# Fitting a nanobody to the ribonuclease P protein

A binder at this site had to cover exposed β-strands, where small side chains sit among leucines and backbone groups offer hydrogen bonds, while also accommodating the arginines around them. The target was the ribonuclease P protein component from Actinomycetota. None of these nanobodies was made or assayed; structures and outcomes alike were computed.

Target sequence: MRRGPITVTWLAGDPAEPPRVAYAIGRRAGGAVVRNRIRRRLRAITREVGAQLRPGAYLFGATAAAASLSYGDLRATVCQALDALHRP

Starting nanobody: EVQLVESGGGLVQPGGSLRLSCAASGRTSSIEYLGWFRQAPGQEREFVALIRWRGGSTDYSDSAKGRFTISRDNAKNTVYLQMNSLKPEDTGVYFCAALLRGEELEVYWGQGTQVTVSS

The predicted pose of the binder on its target:
């Protein structure tokens, strides 16, 4: 699932275990500082919306454009991607 | 820390088949998922297939469904990707990825193996 500069893949998992998140931010998103900033912001967002996550694994990716979004816009984009991903 | 070694790539004609292998070593007890991503020239790295290490549930990208099969050998800490009905658009570098257990899943990548589908 892609929304703007964000991709997310969900793998269903054991309902008895909490959801897990991975951040696969490639070199095309920027240098190490930029990638760490994107990762840090995505981590904060996923913790804020964690109640919306289903059991399993979420793999987040991002392009360089993710670094240009405000935190609020990035959060809205993530929420839109999660909503679309789980819509039948 | 985990080391991932891919093998099995090569040149194949359209409609052909290849089987990729990825052997994991190091701190393999923490692996939750193991699988494959690919990257075509000039493109973003994209998801292909993952298998949950415990329980063995699998997931595939839309482009892989029906043509690719991921499987595992837990005794060897190895995952395989059987690729059938290959198309030129499947050309790219195939990377093994390990997602390790923790508060977050940590992602480790192999060096990649080249797959070329061309007549």

Numbering is sequential along each chain, with no antibody scheme. At the start, the binder's Tyr33, Leu50 and Asp59 gathered around target Leu11, while its framework Phe37 and Phe47 met target Leu59 and Thr9. In CDR3, Glu104 paired with target Arg43, and Leu105 made a backbone hydrogen bond with target Val21. Each candidate was built on the current lead and compared with it.

## S57R and D59K

This CDR2 pair was predicted to be beneficial and became the current lead. Ser57 had lacked a steady partner, whereas arginine reached target Leu11 and Ala12. Lys59 kept the aspartate's contact with Leu11 and added target Thr9. Neither formed a salt bridge, so reach may have mattered more than charge.

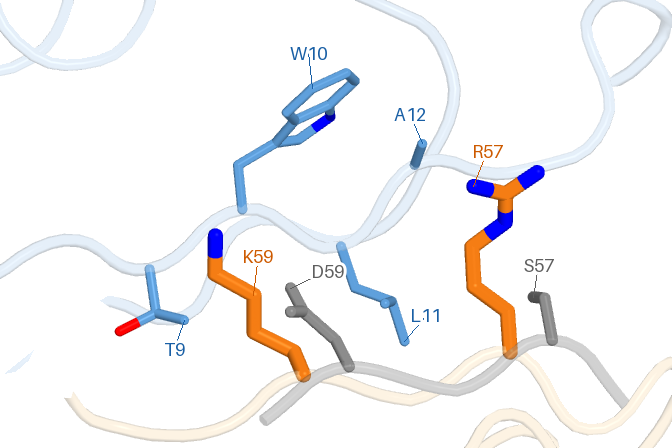
S57R and D59K beside target Thr9, Trp10, Leu11 and Ala12, with old side chains gray, new ones orange and target residues blue. The close-ups each come from a single predicted structure, whose polar contacts are dashed; the text goes by what most predictions agree on, which may be fewer bonds.

## Y33W and T58W

The two tryptophans were predicted to be deleterious and were dropped. In CDR1, Trp33 kept target Leu11 but lost the tyrosine's contact with target Ala57, and Trp58 found no lasting partner. Binder Arg57 also left Leu11, and Glu104 left target Tyr23, suggesting that the bulk disturbed the fit.

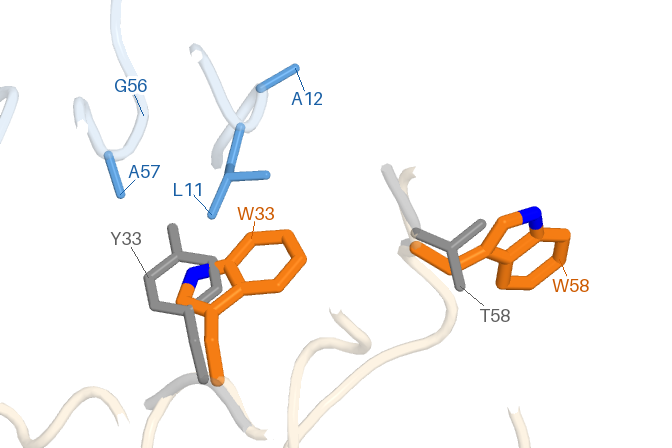
Y33W and T58W with target Leu11, Ala12, Gly56 and Ala57.

## Y33V and E104D

Predicted to be beneficial, these swaps were carried forward. Val33 touched only target Leu11. The shorter Asp104 kept the salt bridge to target Arg43 and added one to Arg47, a plausible source of the gain. Elsewhere, binder Lys59 gained a hydrogen bond to the target's Trp10 backbone, while Trp109 lost target Ala24.

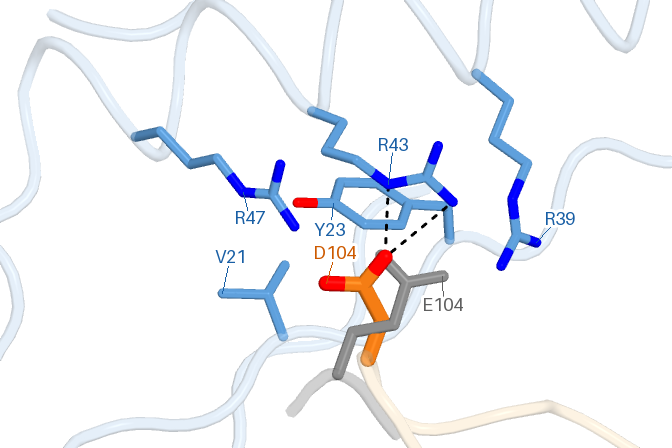
E104D with target Val21, Tyr23, Arg39, Arg43 and Arg47.

## L99I, R101I and L105S

This CDR3 triple was predicted to be strongly deleterious and was discarded. The complex could not be modelled reliably. In the current lead, Leu99 had touched target Ala22, Arg101 had paired with target Glu17, and Leu105 had covered target Arg20, Val21, Ala22 and Ala57. Serine would leave much of that patch bare, though any of the swaps could have contributed.

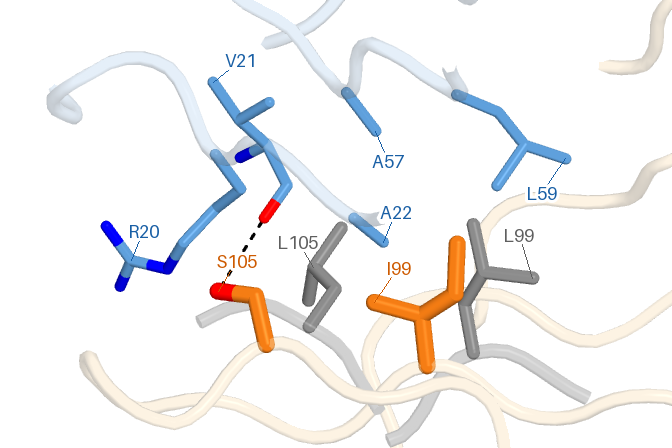
L105S and L99I with target Arg20, Val21, Ala22, Ala57 and Leu59.

## T58V and K59F

The prediction here was strongly deleterious, and the current lead stood. No dependable binding geometry emerged. Thr58 had only grazed target Leu11, but Lys59 had rested against Trp10 and Leu11 and bonded to the Trp10 backbone, which a phenylalanine side chain cannot do.

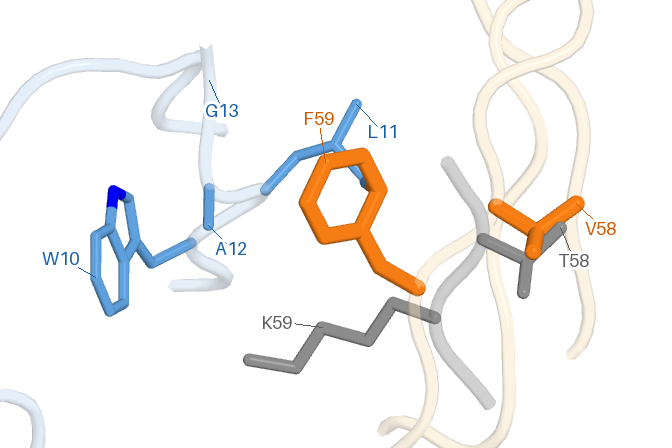
K59F and T58V with target Trp10, Leu11, Ala12 and Gly13.

## D104W and V107I

These CDR3 swaps were predicted to be strongly deleterious and were not kept. The nanobody's placement became uncertain. Tryptophan removed the carboxylate that had engaged target Arg43 and Arg47, while isoleucine added bulk where Val107 had met target Ala24.

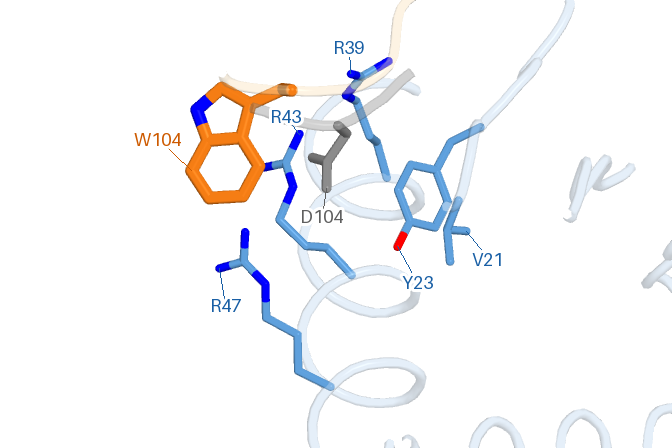
D104W, laid onto the earlier design's pose, with target Val21, Tyr23, Arg39, Arg43 and Arg47.

## I51L and R57Y

This candidate was predicted to be deleterious and was set aside. Position 51 stayed marginal to target Leu11. Tyr57 kept the arginine's contacts with Leu11 and Ala12 and even added target Gly13, so local packing did not explain the result. Farther away, framework Glu44 lost a salt bridge with target Arg28.

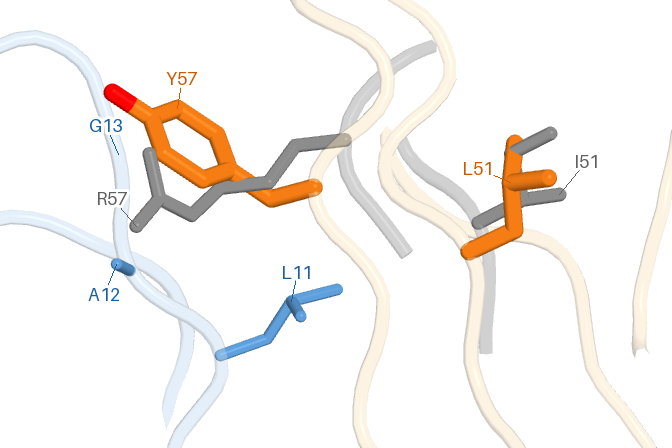
R57Y and I51L with target Leu11, Ala12 and Gly13.

## L50F, R52N and L100V

Together these were predicted to be beneficial, giving a new current lead. Leu50 had reached only target Leu11, whereas phenylalanine spanned Thr9, Leu11 and Leu59, probably covering the sheet's nonpolar face better. Asn52 kept Leu11 but gave up target Gly13, and position 100 stayed out of contact. Binder Arg57 traded Leu11 for a hydrogen bond to the Gly13 backbone, and Glu44 lost target Arg28 and Thr63.

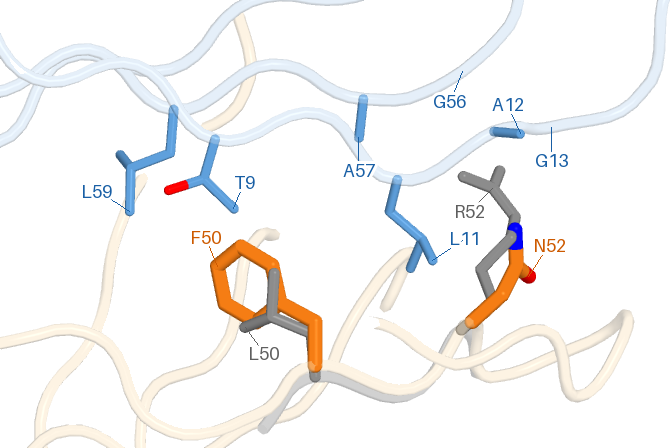
R52N and L50F with target Thr9, Leu11, Ala12, Gly13, Gly56, Ala57 and Leu59.

## R101E and L105V

A strongly deleterious prediction ruled out this pair, for which no trustworthy complex was obtained. Arg101 had only skirted target Arg20, where an acid might have seemed welcome. Leu105, however, had covered the strand from Arg20 to Ala22, and the shorter, β-branched valine may have fitted it poorly.

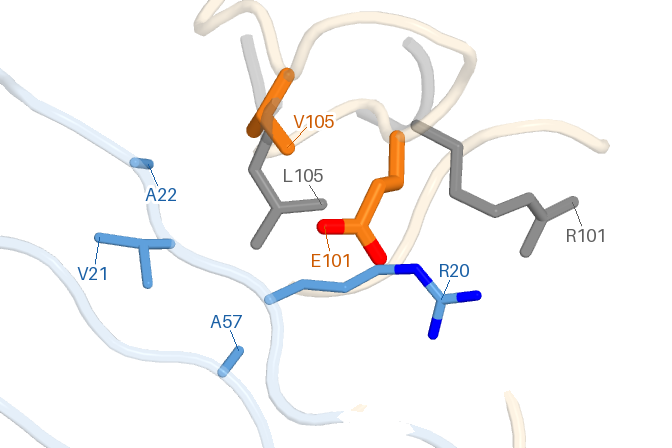
L105V and R101E, laid onto the earlier design's pose, with target Arg20, Val21, Ala22 and Ala57.

## T58L and D104W

This combination was predicted to be deleterious, leaving the current lead unchanged. Position 58 remained peripheral. Trp104 merely brushed target Arg43, forfeiting the aspartate's salt bridges. Although Leu99 gained target Leu59, binder Arg57 and Leu105 lost their hydrogen bonds to the target backbone, and Leu105 left target Ala57, so the disturbance apparently spread.

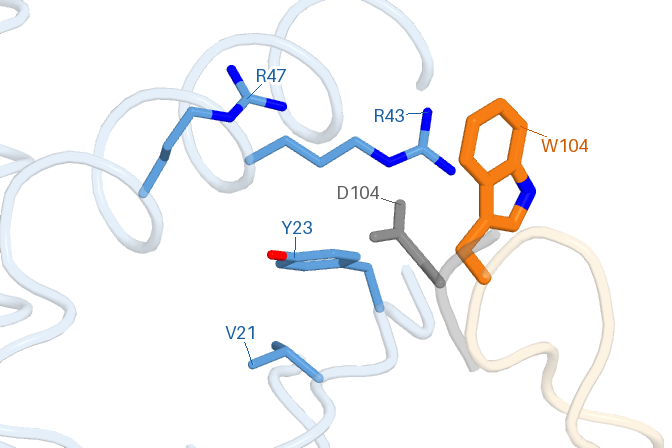
D104W with target Val21, Tyr23, Arg43 and Arg47.

## F50Y and D104Q

Though conservative, these swaps were predicted to be strongly deleterious and were abandoned. The binding mode was left unresolved. Tyrosine brought a hydroxyl to the largely nonpolar patch at target Thr9, Leu11 and Leu59, and glutamine removed the charge facing target Arg43 and Arg47. Either could have been costly.

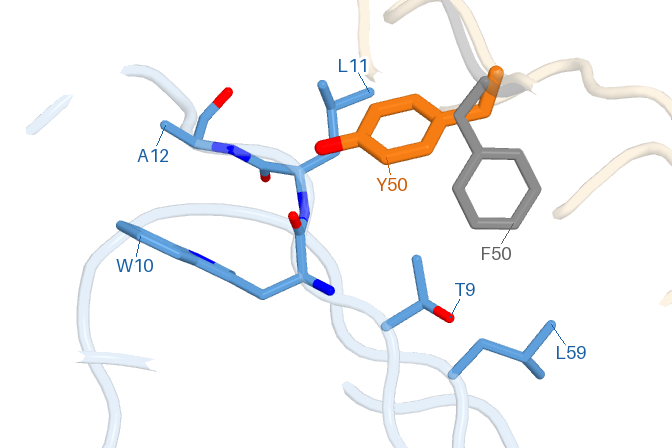
F50Y, laid onto the earlier design's pose, with target Thr9, Trp10, Leu11, Ala12 and Leu59.

## L34M and G102N

This pair was predicted to be beneficial and joined the current lead. Neither position, in CDR1 and CDR3 respectively, touched the target consistently before or after, so contacts offered no explanation.

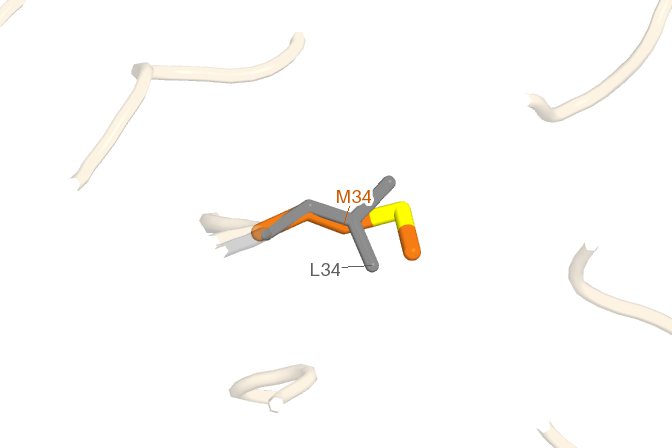
L34M, with no target residue near enough to draw.

## F50L and L99F

Exchanging these side chains was predicted to be deleterious, and the exchange was not retained. Phe99 engaged target Ala22 and Leu59 more closely than leucine had, but Leu50 let go of target Thr9 and Leu59, keeping only Leu11. Framework Gln43 also lost its backbone hydrogen bond to target Arg28. A ring at 99 seemed no substitute for one at 50.

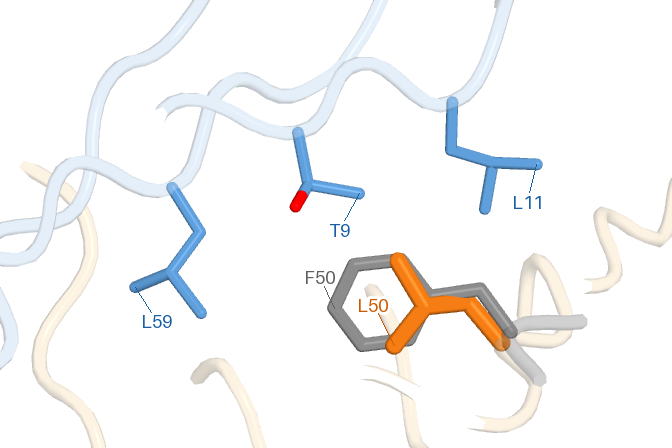
F50L with target Thr9, Leu11 and Leu59.

## G56T and E103G

These swaps were predicted to be beneficial and were adopted. Position 56 stayed clear of the target, and position 103 remained at the fringe of target Arg20. The effect may have been indirect, since Glu44 regained its salt bridge with target Arg28 and binder Arg57 settled against target Gly13.

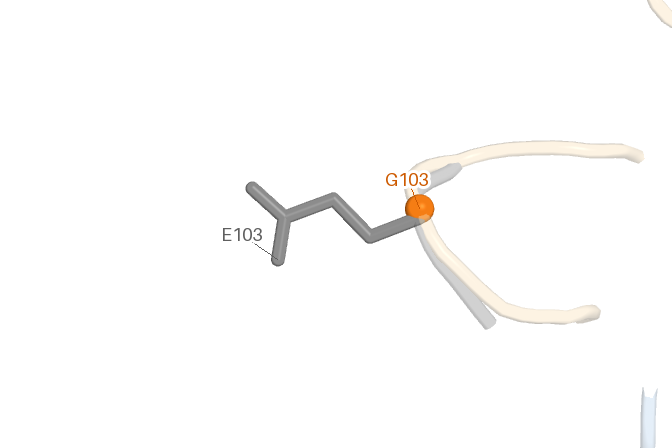
E103G, with no target residue near enough to draw.

## T58R, D104S and L105H

The predicted effect was strongly deleterious, so the current lead remained. Position 58 again hardly met target Leu11. Asp104 by now lay against target Arg20 and Val21, bonding to the Val21 backbone, and serine kept none of this. His105 hydrogen-bonded to the Val21 and Tyr23 backbones but surrendered leucine's packing against target Arg20, Val21, Ala22 and Ala57. Glu44 lost target Arg28, and new contacts from binder Glu32 and Leu99 evidently did not compensate.

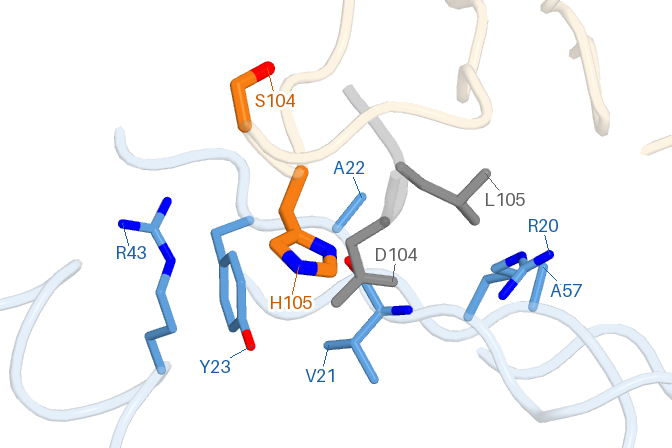
L105H and D104S with target Arg20, Val21, Ala22, Tyr23, Arg43 and Ala57.

## F50Y and I51S

This CDR2 pair was predicted to be strongly deleterious and was rejected. Tyr50 kept target Thr9 but lost Leu11 and Leu59, and Glu44 parted from target Arg28. Position 51 stayed at the interface's edge, although serine might have weakened the nanobody's own packing. Both Tyr50 candidates fared poorly, hinting at an unwelcome hydroxyl, but neither isolated it.

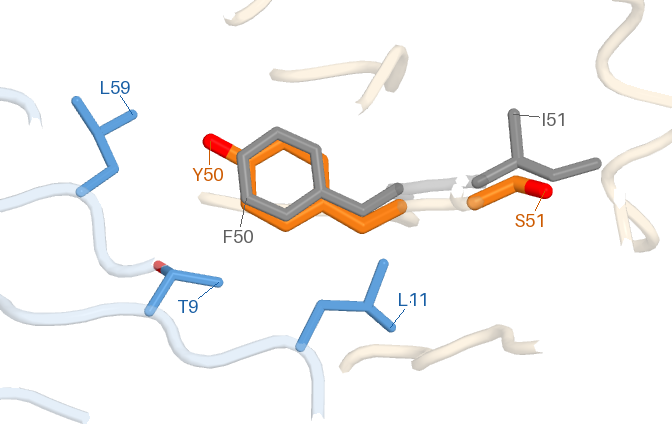
F50Y and I51S with target Thr9, Leu11 and Leu59.

## What this target wants from a binder

The best design was the candidate that added G56T and E103G. It also carried Y33V, L34M, L50F, R52N, S57R, D59K, L100V, G102N and E104D, and was predicted to be far better than the start, with a confidently modelled interface.

Final nanobody: EVQLVESGGGLVQPGGSLRLSCAASGRTSSIEVMGWFRQAPGQEREFVAFINWRGTRTKYSDSAKGRFTISRDNAKNTVYLQMNSLKPEDTGVYFCAALVRNGDLEVYWGQGTQVTVSS

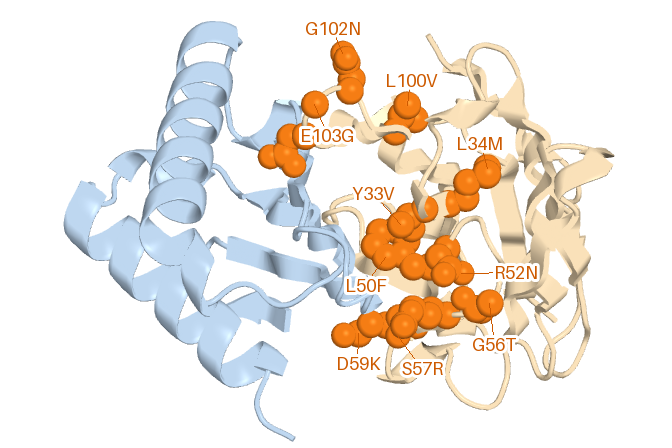
The final complex, with the target pale blue, the binder pale orange and side chains that differ from the start as orange spheres.

Swaps always came in groups, so preferences at single positions were inferred. The predictions favored nonpolar cover for target Thr9, Leu11 and Leu59, supplied by the binder's Phe50, framework Phe37 and Phe47, and a compact Val33. Long, basic side chains suited binder positions 57 and 59, with arginine along target Ala12 and Gly13 and lysine bonding to the Trp10 backbone.

In CDR3, they favored Leu105, combining hydrophobic packing with a backbone bond to target Val21, and Asp104 beside it, although the aspartate's modelled partners shifted. Binder Glu32 and Glu44 met the charges of target Arg20 and Arg28. The predictions argued against tyrosine at binder position 50, aromatic rings at 57 and 59, an uncharged residue at 104, and a smaller or polar one at 105.